Interviewer: The target is a helix-turn-helix transcriptional regulator from the Terrabacteria group. Where does the minibinder sit?

Designer: On an arginine-rich surface made of helices and neighboring strands and loops. Every structure and outcome here is computed, not measured.

Interviewer: The target sequence is: MDPDASHAAPPALAWSTANCQVARAMAVLGEKSTVVVLREVFNGVRRFDDVQRHSGVPRQVLSNRLALLVEHDVLRRVPYRPEHGRERHEYRLTQKGLDLYPVLAALADWGARYYADKEGPPVEISHRDCGAAVHATLTCEAGHRLDDPRAAAPRPGPGARPVDA

The 64-residue starting binder is: GVVLTPKAKEVLKDMGLETMEDFANVGEEFLEELEDFFAEEAKKDPEYESIYKQFLAAMNEAKQ

Computed backbone of the complex, before any changes:
């Protein structure tokens, strides 16, 4: 590959991105309010009114985001019954939803680095066992920690398709 | 059609319910959450019972 050659196309241009997994994930995560709602549920906030109060998301928007997350099996609605009321529901993470935690942690790390108030971020993540701060990192399948993101390179995967045309 | 009081407009707007389309698109799960919300608020402020009735009227008109 010769990225400095003004006339050579990068190898990535040889395959289509129509079936891109990142773009498909954004069908679930592509709205800011969806990520904000997920953050609340990861923090243990499970009931509609509590999520609304904590997030400030308007109720109609919140309803739409929760419905989307349930539809994609990121959350499940769990019934509960108040002592003197009708059956209500709360929202719990599924395993598919829990698998998003590294994404949220990476976003929080990036946000804390560049967009936090001078006092620092409002939330930090600690390891339950030892108490140390938790941060997102890249690790290859051979166990190497990749501290420089330039050490990671894309290549066509098993689902790669030729460019249309 | 349905005329909302200024207070009802404010409360409903803060919930994301402002246009005819917003009211037409209220689904079953959202309606359940709204029922619970207005029932709880009406215990504190009876005006919320009136606001809920105004909401229902607006929603029903929009869905016709």
């Amino acid at each position: 590959m010769d990225p400095d050659a003004s006339h050579a196309a990068p190898p990535a241009l040889a395959w289509s991105t129509a079936n891109c997994q990142v773009a498909r994930a954004m069908a679930v995560l592509g709205e800011k309010s969806t990520v904000v709602v997920l953050r609340e549920v990861f923090n243990g906030v499970r009931r509609f009114d509590d999520v609304q109060r904590h997030s400030g998301v308007p109720r109609q928007v919140l309803s739409n985001r929760l419905a989307l997350l349930v539809e994609h099996d990121v959350l499940r609605r769990v019934p509960y019954r108040p002592e003197h009321g009708r059956e209500r529901h709360e929202y719990r993470l599924t395993q598919k939803g829990l698998d998003l935690y590294p994404v949220l942690a990476a976003l929080a790390d990036w946000g804390a680095r560049y967009y936090a108030d001078k006092e620092g971020p409002p939330v930090e993540i600690s390891h339950r066992d030892c108490g140390a701060a938790v941060h997102a990192t890249l690790t290859c399948e051979a166990g190497h920690r990749l501290d420089d993101p330039r050490a990671a390179a894309p290549r066509p995967g098993p689902g790669a398709r030729p460019v249309d045309a | 059609g349905v005329v909302l009081t200024p207070k009802a407009k404010e409360v409903l707007k803060d919930m994301g319910l402002e246009t005819m389309e917003d009211f037409a698109n209220v689904g079953e799960e959202f309606l359940e959450e709204l029922e619970d919300f207005f029932a709880e608020e009406a215990k504190k402020d009876p005006e919320y019972e009136s606001i809920y009735k105004q909401f229902l009227a607006a929603m029903n008109e929009a869905k016709q």

Each candidate is compared with the parent sequence, the best binder so far. What about the swap Asp14Lys, where the binder's first helix grazes target Pro58?

Designer: Predicted binding is essentially unchanged. Lysine also only grazes Pro58, so its charge probably matters little.

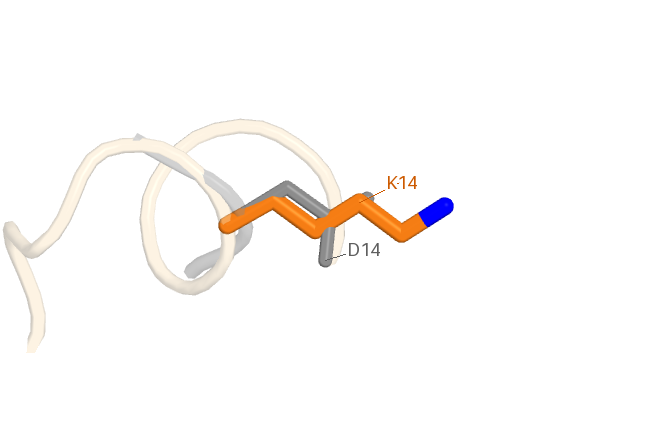
Asp14Lys, with the old side chain gray and the new orange; target residues, blue in close-ups, are too distant to appear. In every panel, a dashed line is a polar contact in that particular model; the discussion ignores those that don't recur across predictions.

Interviewer: Phe37, in the binder's third helix, rests against target Arg59. How does Phe37Arg fare?

Designer: It is a predicted loss, with no reliable placement for the binder. Putting one arginine beside another may trade aromatic packing for repulsion.

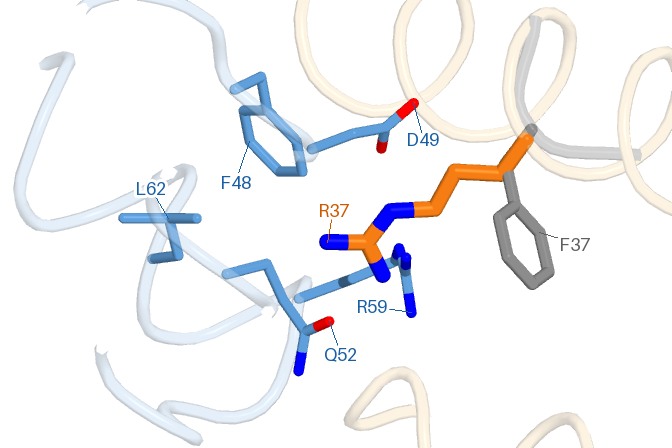
Phe37Arg overlaid on the parent's pose, near target Phe48, Asp49 and Arg59.

Interviewer: And Phe30Leu, replacing a third-helix ring that touches target Arg59, Gln60 and Ser63?

Designer: It comes out ahead in the prediction and is kept. Leucine holds those contacts, and binder Leu34 now meets Arg59. In this setting, a smaller side chain may let the helix settle better.

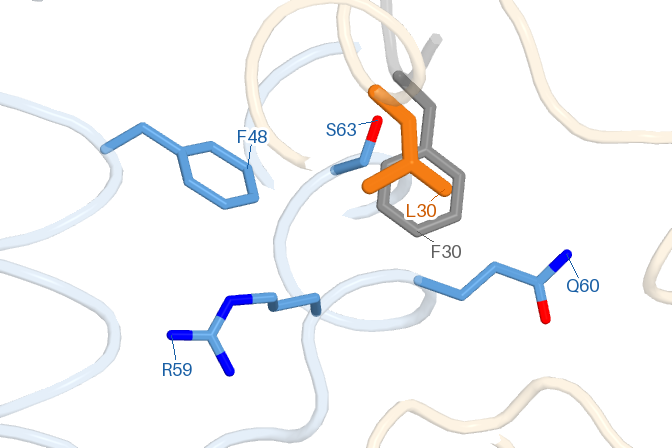
Phe30Leu beside target Phe48, Arg59, Gln60 and Ser63.

Interviewer: Next is Met15Trp/Glu33Thr. Binder Met15 lies against target Arg59 and forms backbone hydrogen bonds with it and Gln60. Binder Glu33 touches target Phe48 and salt-bridges Arg88.

Designer: The pair is predicted to destabilize the complex greatly, leaving the pose uncertain. Tryptophan may crowd the backbone pairing, and threonine cannot form a salt bridge, but their effects aren't separable.

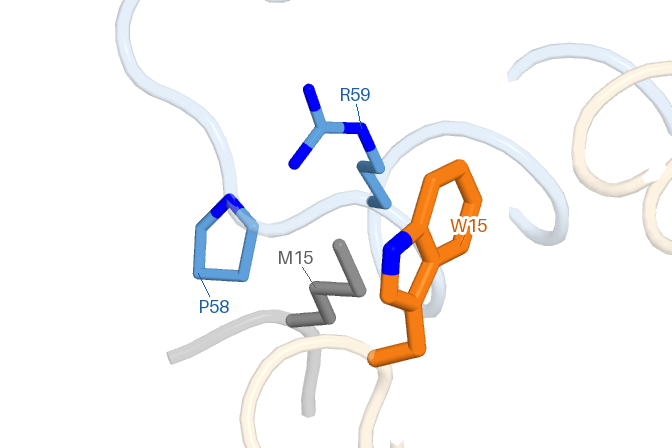
Met15Trp beside target Pro58 and Arg59.

Interviewer: What about Glu33Ile/Phe37Gln, changing that same glutamate and the ring against target Arg59?

Designer: A large predicted loss, with no dependable pose. Removing the charge, the aromatic surface or both could be responsible.

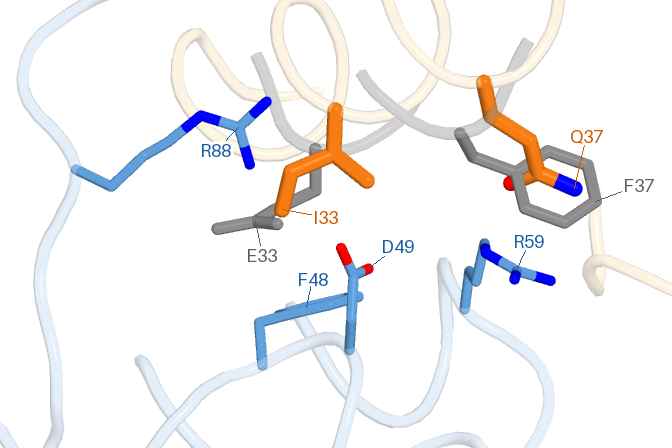
Glu33Ile/Phe37Gln among target Phe48, Asp49, Arg59 and Arg88.

Interviewer: Met15Glu replaces the methionine beside target Arg59 and Gln60. What happens?

Designer: It is predicted to boost binding and carries forward. Glutamate keeps the packing against Arg59, salt-bridges it and hydrogen-bonds to its backbone, while the backbone pairing with Gln60 persists. Matching the arginine's charge likely helps. Elsewhere, binder Glu32 gains contact with target Arg86, and binder Asp22 loses its hydrogen bond to target Gln60.

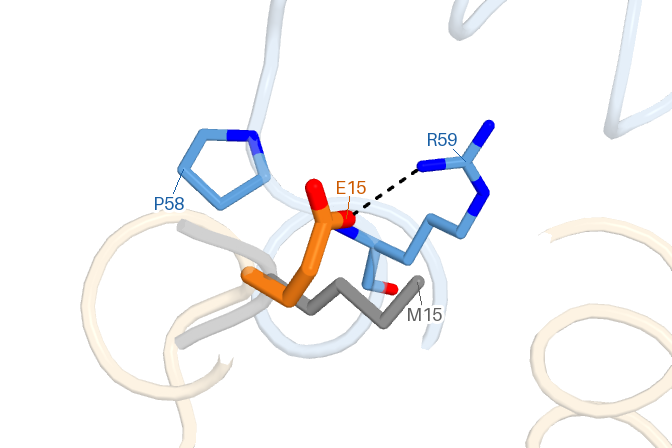
Met15Glu beside target Pro58 and Arg59.

Interviewer: And Leu34Val, shortening a third-helix side chain that leans on target Arg59?

Designer: That comes out behind in the prediction. Valine makes no consistent target contact, probably for lack of reach, and it generally suits helices less well.

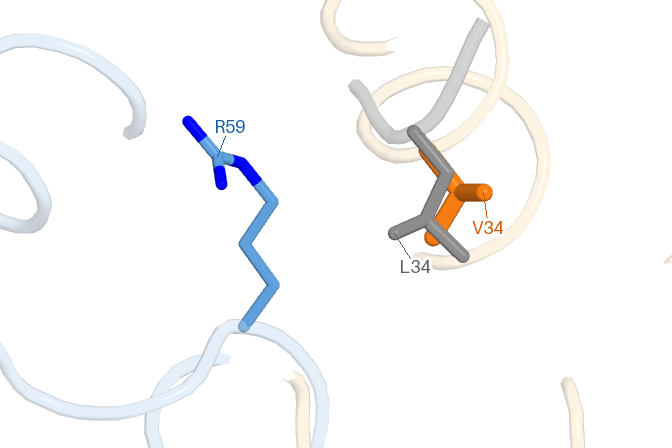
Leu34Val near target Arg59.

Interviewer: Phe37Tyr adds a hydroxyl to the ring against target Arg59.

Designer: The prediction is about level, so phenylalanine stays. Tyrosine makes the same contact, suggesting that the ring is what counts.

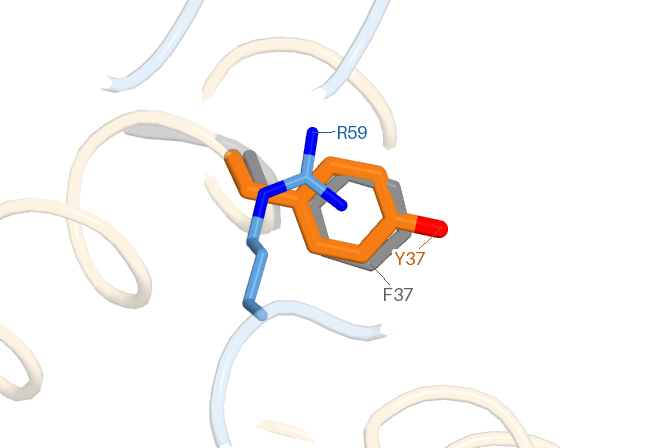
Phe37Tyr near target Arg59.

Interviewer: Glu29, in the binder's third helix, salt-bridges target Arg77 and hydrogen-bonds to Tyr91. What does Glu29Asn do?

Designer: There is no clear predicted gain or loss, and it isn't kept. Asparagine lies against Arg77 and hydrogen-bonds to it, while binder Glu32 takes over the salt bridge, which may compensate.

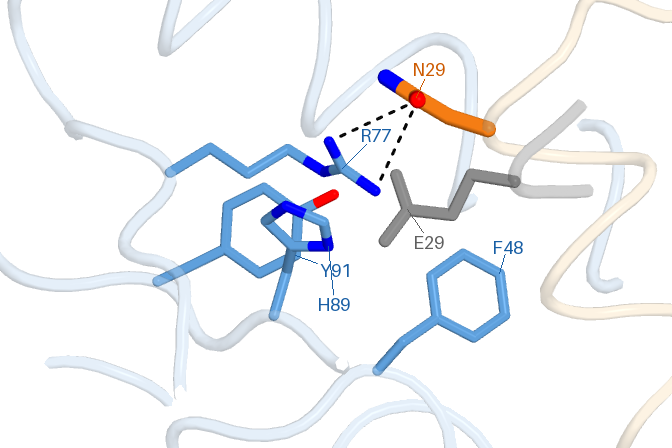
Glu29Asn among target Phe48, Arg77, His89 and Tyr91.

Interviewer: Consider Asp14Lys/Leu30Phe. The aspartate skims target Pro58, and the leucine contacts target Arg59, Gln60 and Ser63.

Designer: This is predicted to diminish binding sharply, and no trustworthy pose emerges. The earlier single swaps suggest the ring fits this parent poorly, though neither change is isolated here.

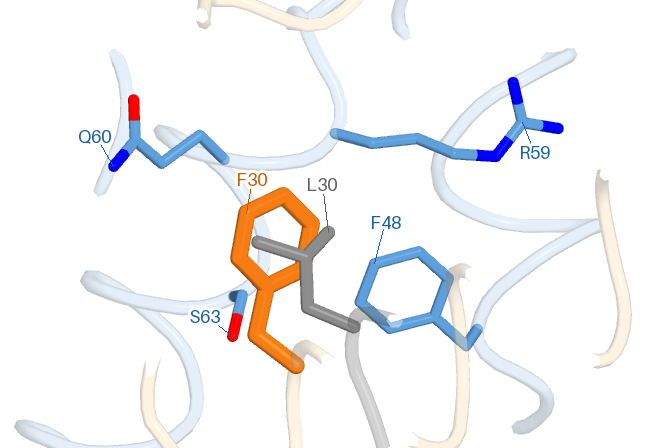
Leu30Phe beside target Phe48, Arg59, Gln60 and Ser63.

Interviewer: How about Leu17Gln, at a binder loop residue resting on target Gln60?

Designer: It comes out far behind in the prediction. Glutamine still touches Gln60, but binder Glu15 loses its hydrogen bond to the backbone of target Arg59. The hydrophobic leucine may hold this stretch in position.

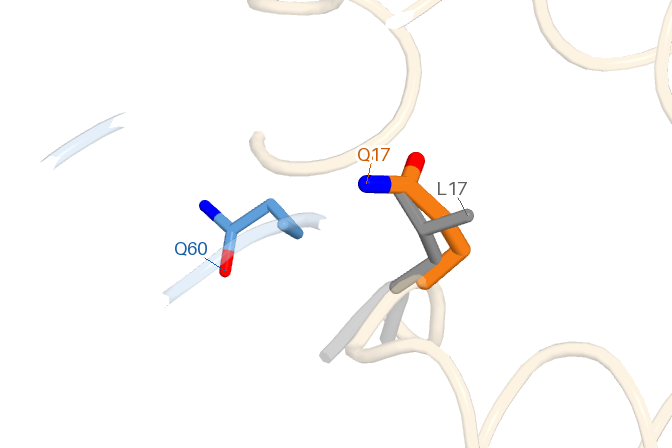
Leu17Gln beside target Gln60.

Interviewer: Gly27Leu/Leu34Phe changes a loop glycine with no lasting target contact and the leucine against target Arg59.

Designer: Together they are predicted to stabilize the complex, and both enter the parent sequence. Binder Leu27 brushes target Ser63 and Ala67, while binder Phe34 covers target Arg59 and Gln60, which binder Leu30 gives up. Binder Asn25 gains a backbone hydrogen bond to target Gln60, and binder Glu29 trades its salt bridge with target Arg77 for a backbone hydrogen bond. This repacking may explain the result, but neither swap earns sole credit.

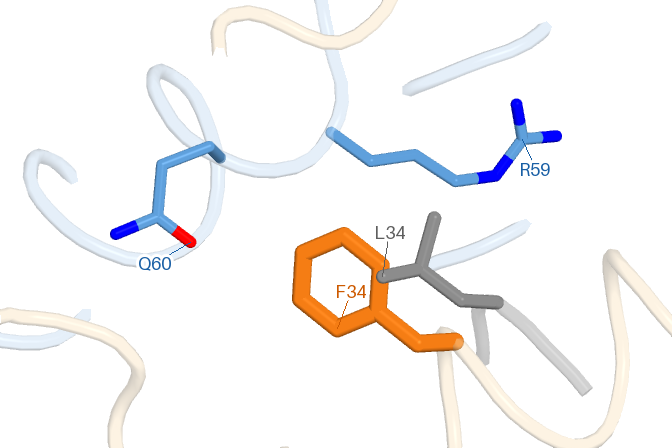
Leu34Phe beside target Arg59 and Gln60.

Interviewer: In this parent, Asp22 in the binder's second helix again makes a backbone hydrogen bond to target Gln60. What of Asp22His?

Designer: A large predicted loss, without a reliable pose. A backbone contact alone doesn't explain why the side chain matters so much.

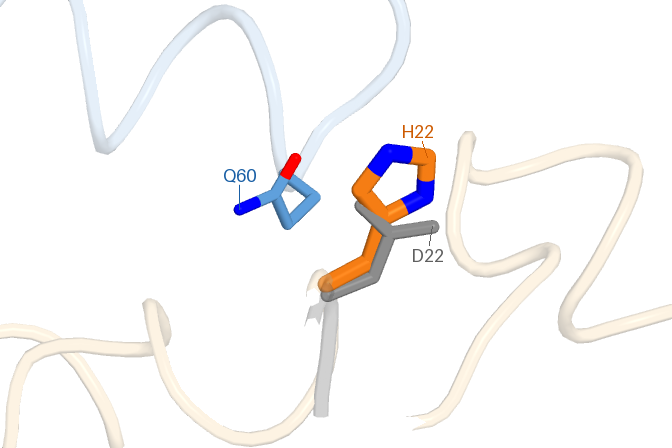
Asp22His near target Gln60.

Interviewer: And Asp14Lys in this parent, where the aspartate still skims target Pro58?

Designer: The prediction hardly moves, so aspartate stays. Lysine makes the same glancing contact.

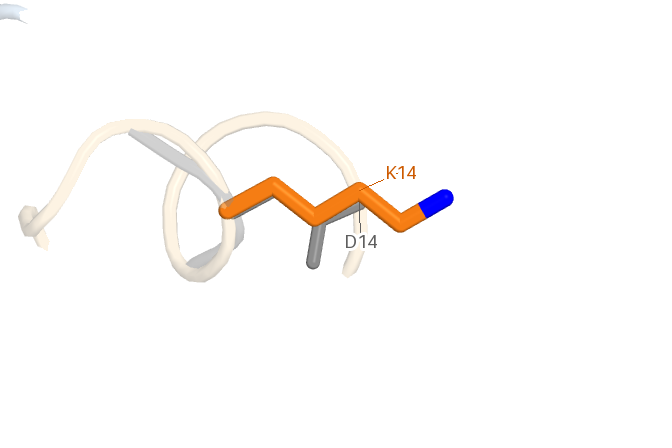
Asp14Lys, with no target residue close enough to draw.

Interviewer: Glu15Phe/Phe37Gln replaces the glutamate bonded to target Arg59 and Gln60, plus a ring against that arginine.

Designer: It is predicted to destabilize the complex severely, and the binder's placement is unresolved. Disturbing two partners of Arg59 is a plausible cause, though each one's share is unknown.

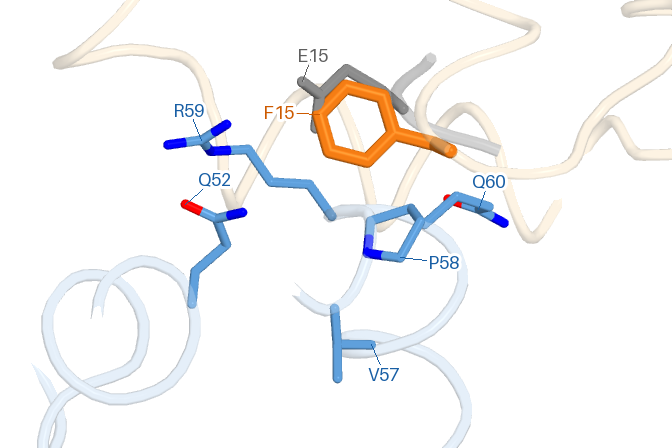
Glu15Phe overlaid on the parent's pose, near target Pro58, Arg59 and Gln60.

Interviewer: What about Gly16Tyr/Leu17Thr in the loop? The glycine lightly touches target Pro58 and Gln60, and the leucine rests on Gln60.

Designer: The candidate falls far behind in the prediction, with no convincing pose. The loop may need glycine's flexibility, leucine's packing or both.

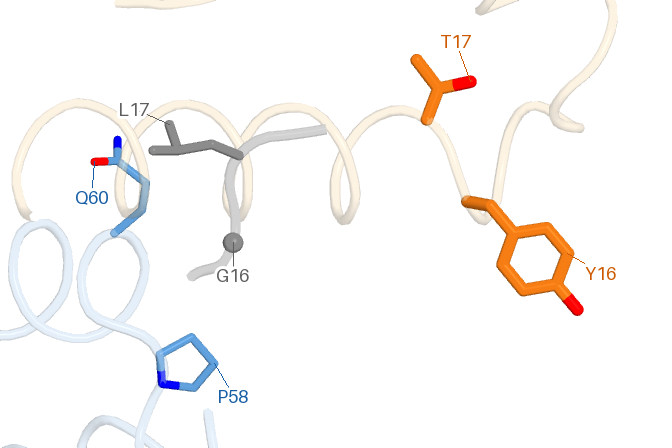
Gly16Tyr/Leu17Thr overlaid on the parent's pose, near target Pro58 and Gln60.

Interviewer: Asp14Arg/Glu29Arg changes the aspartate grazing target Pro58 and the glutamate with a backbone hydrogen bond to target Arg77.

Designer: The predicted loss is large, and the new contacts are uncertain. Two added arginines may be repelled by this positive surface, though neither is examined alone.

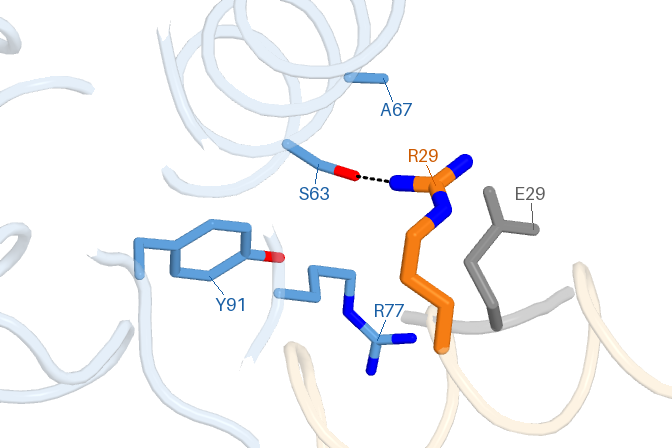
Glu29Arg among target Ser63, Ala67, Arg77 and Tyr91.

Interviewer: Binder Leu30 now lies against only target Ser63. How does Leu30Phe do?

Designer: It brings a predicted gain and is kept. The ring reaches target Phe48, Leu66 and Tyr91 as well as Ser63. Leucine is favored earlier, but with binder Leu27 and Phe34 present, phenylalanine seems to fit a different, more hydrophobic patch.

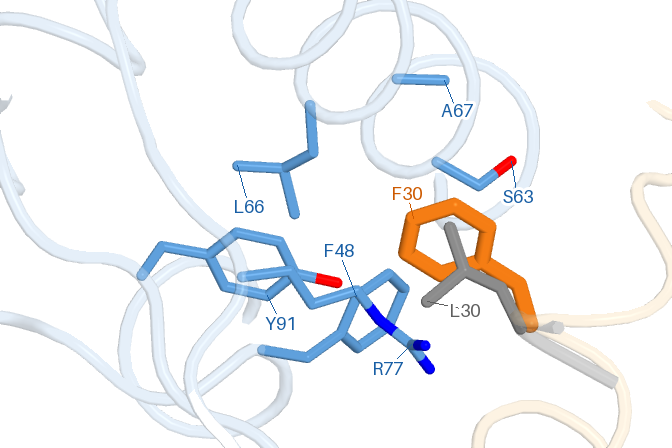
Leu30Phe among target Phe48, Ser63, Leu66 and Tyr91.

Interviewer: With that ring in place, what does Asp14Lys do at the light contact with target Pro58?

Designer: Predicted binding stays about the same, and the swap is left out. Lysine again just brushes Pro58, consistent with a peripheral position.

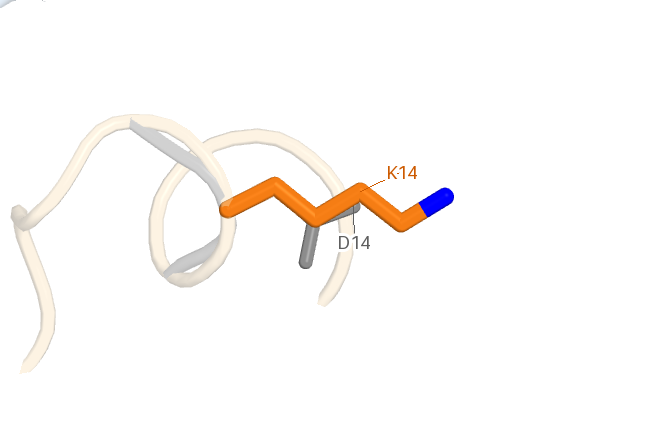
Asp14Lys, with no target residue near enough to show.

Interviewer: Which candidate is best overall?

Designer: The one carrying Met15Glu/Gly27Leu/Leu34Phe, with position 30 back at phenylalanine. It comes out far ahead of the start in the prediction, with a confidently modelled interface.

Its sequence is: GVVLTPKAKEVLKDEGLETMEDFANVLEEFLEEFEDFFAEEAKKDPEYESIYKQFLAAMNEAKQ

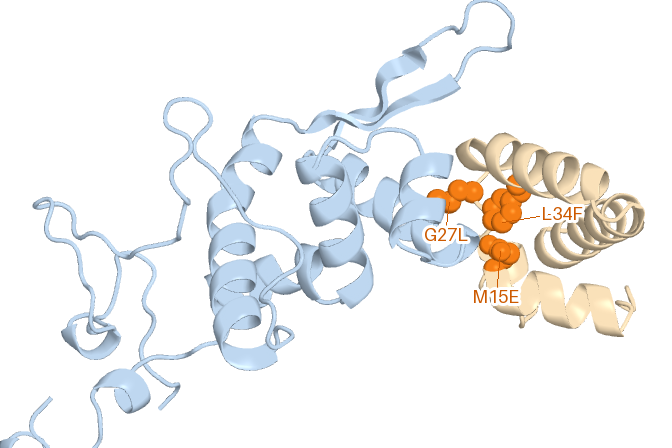
The final complex, with the target pale blue, the binder pale orange and side chains that differ from the start as orange spheres.

Interviewer: So what does this target want from a binder?

Designer: The predictions favor surrounding target Arg59 and Gln60, using glutamate at binder position 15, leucine at 17 and aromatic rings at 34 and 37, with tyrosine also tolerated at 37. Binder Asp22 and Asn25 add backbone hydrogen bonds to Gln60. Once binder Leu27 and Phe34 are present, phenylalanine at 30 suits the patch around target Phe48, Leu66 and Tyr91. Acidic binder residues at 32, 35 and 36 pair with target Arg86, and the last also with Arg88.

The predictions disfavor arginine at binder position 37, valine at 34, glutamine at 17 and histidine at 22. Paired swaps also caution, less directly, against bulky rings at 15 or 16, losing glutamate at 33 and placing arginine at 29.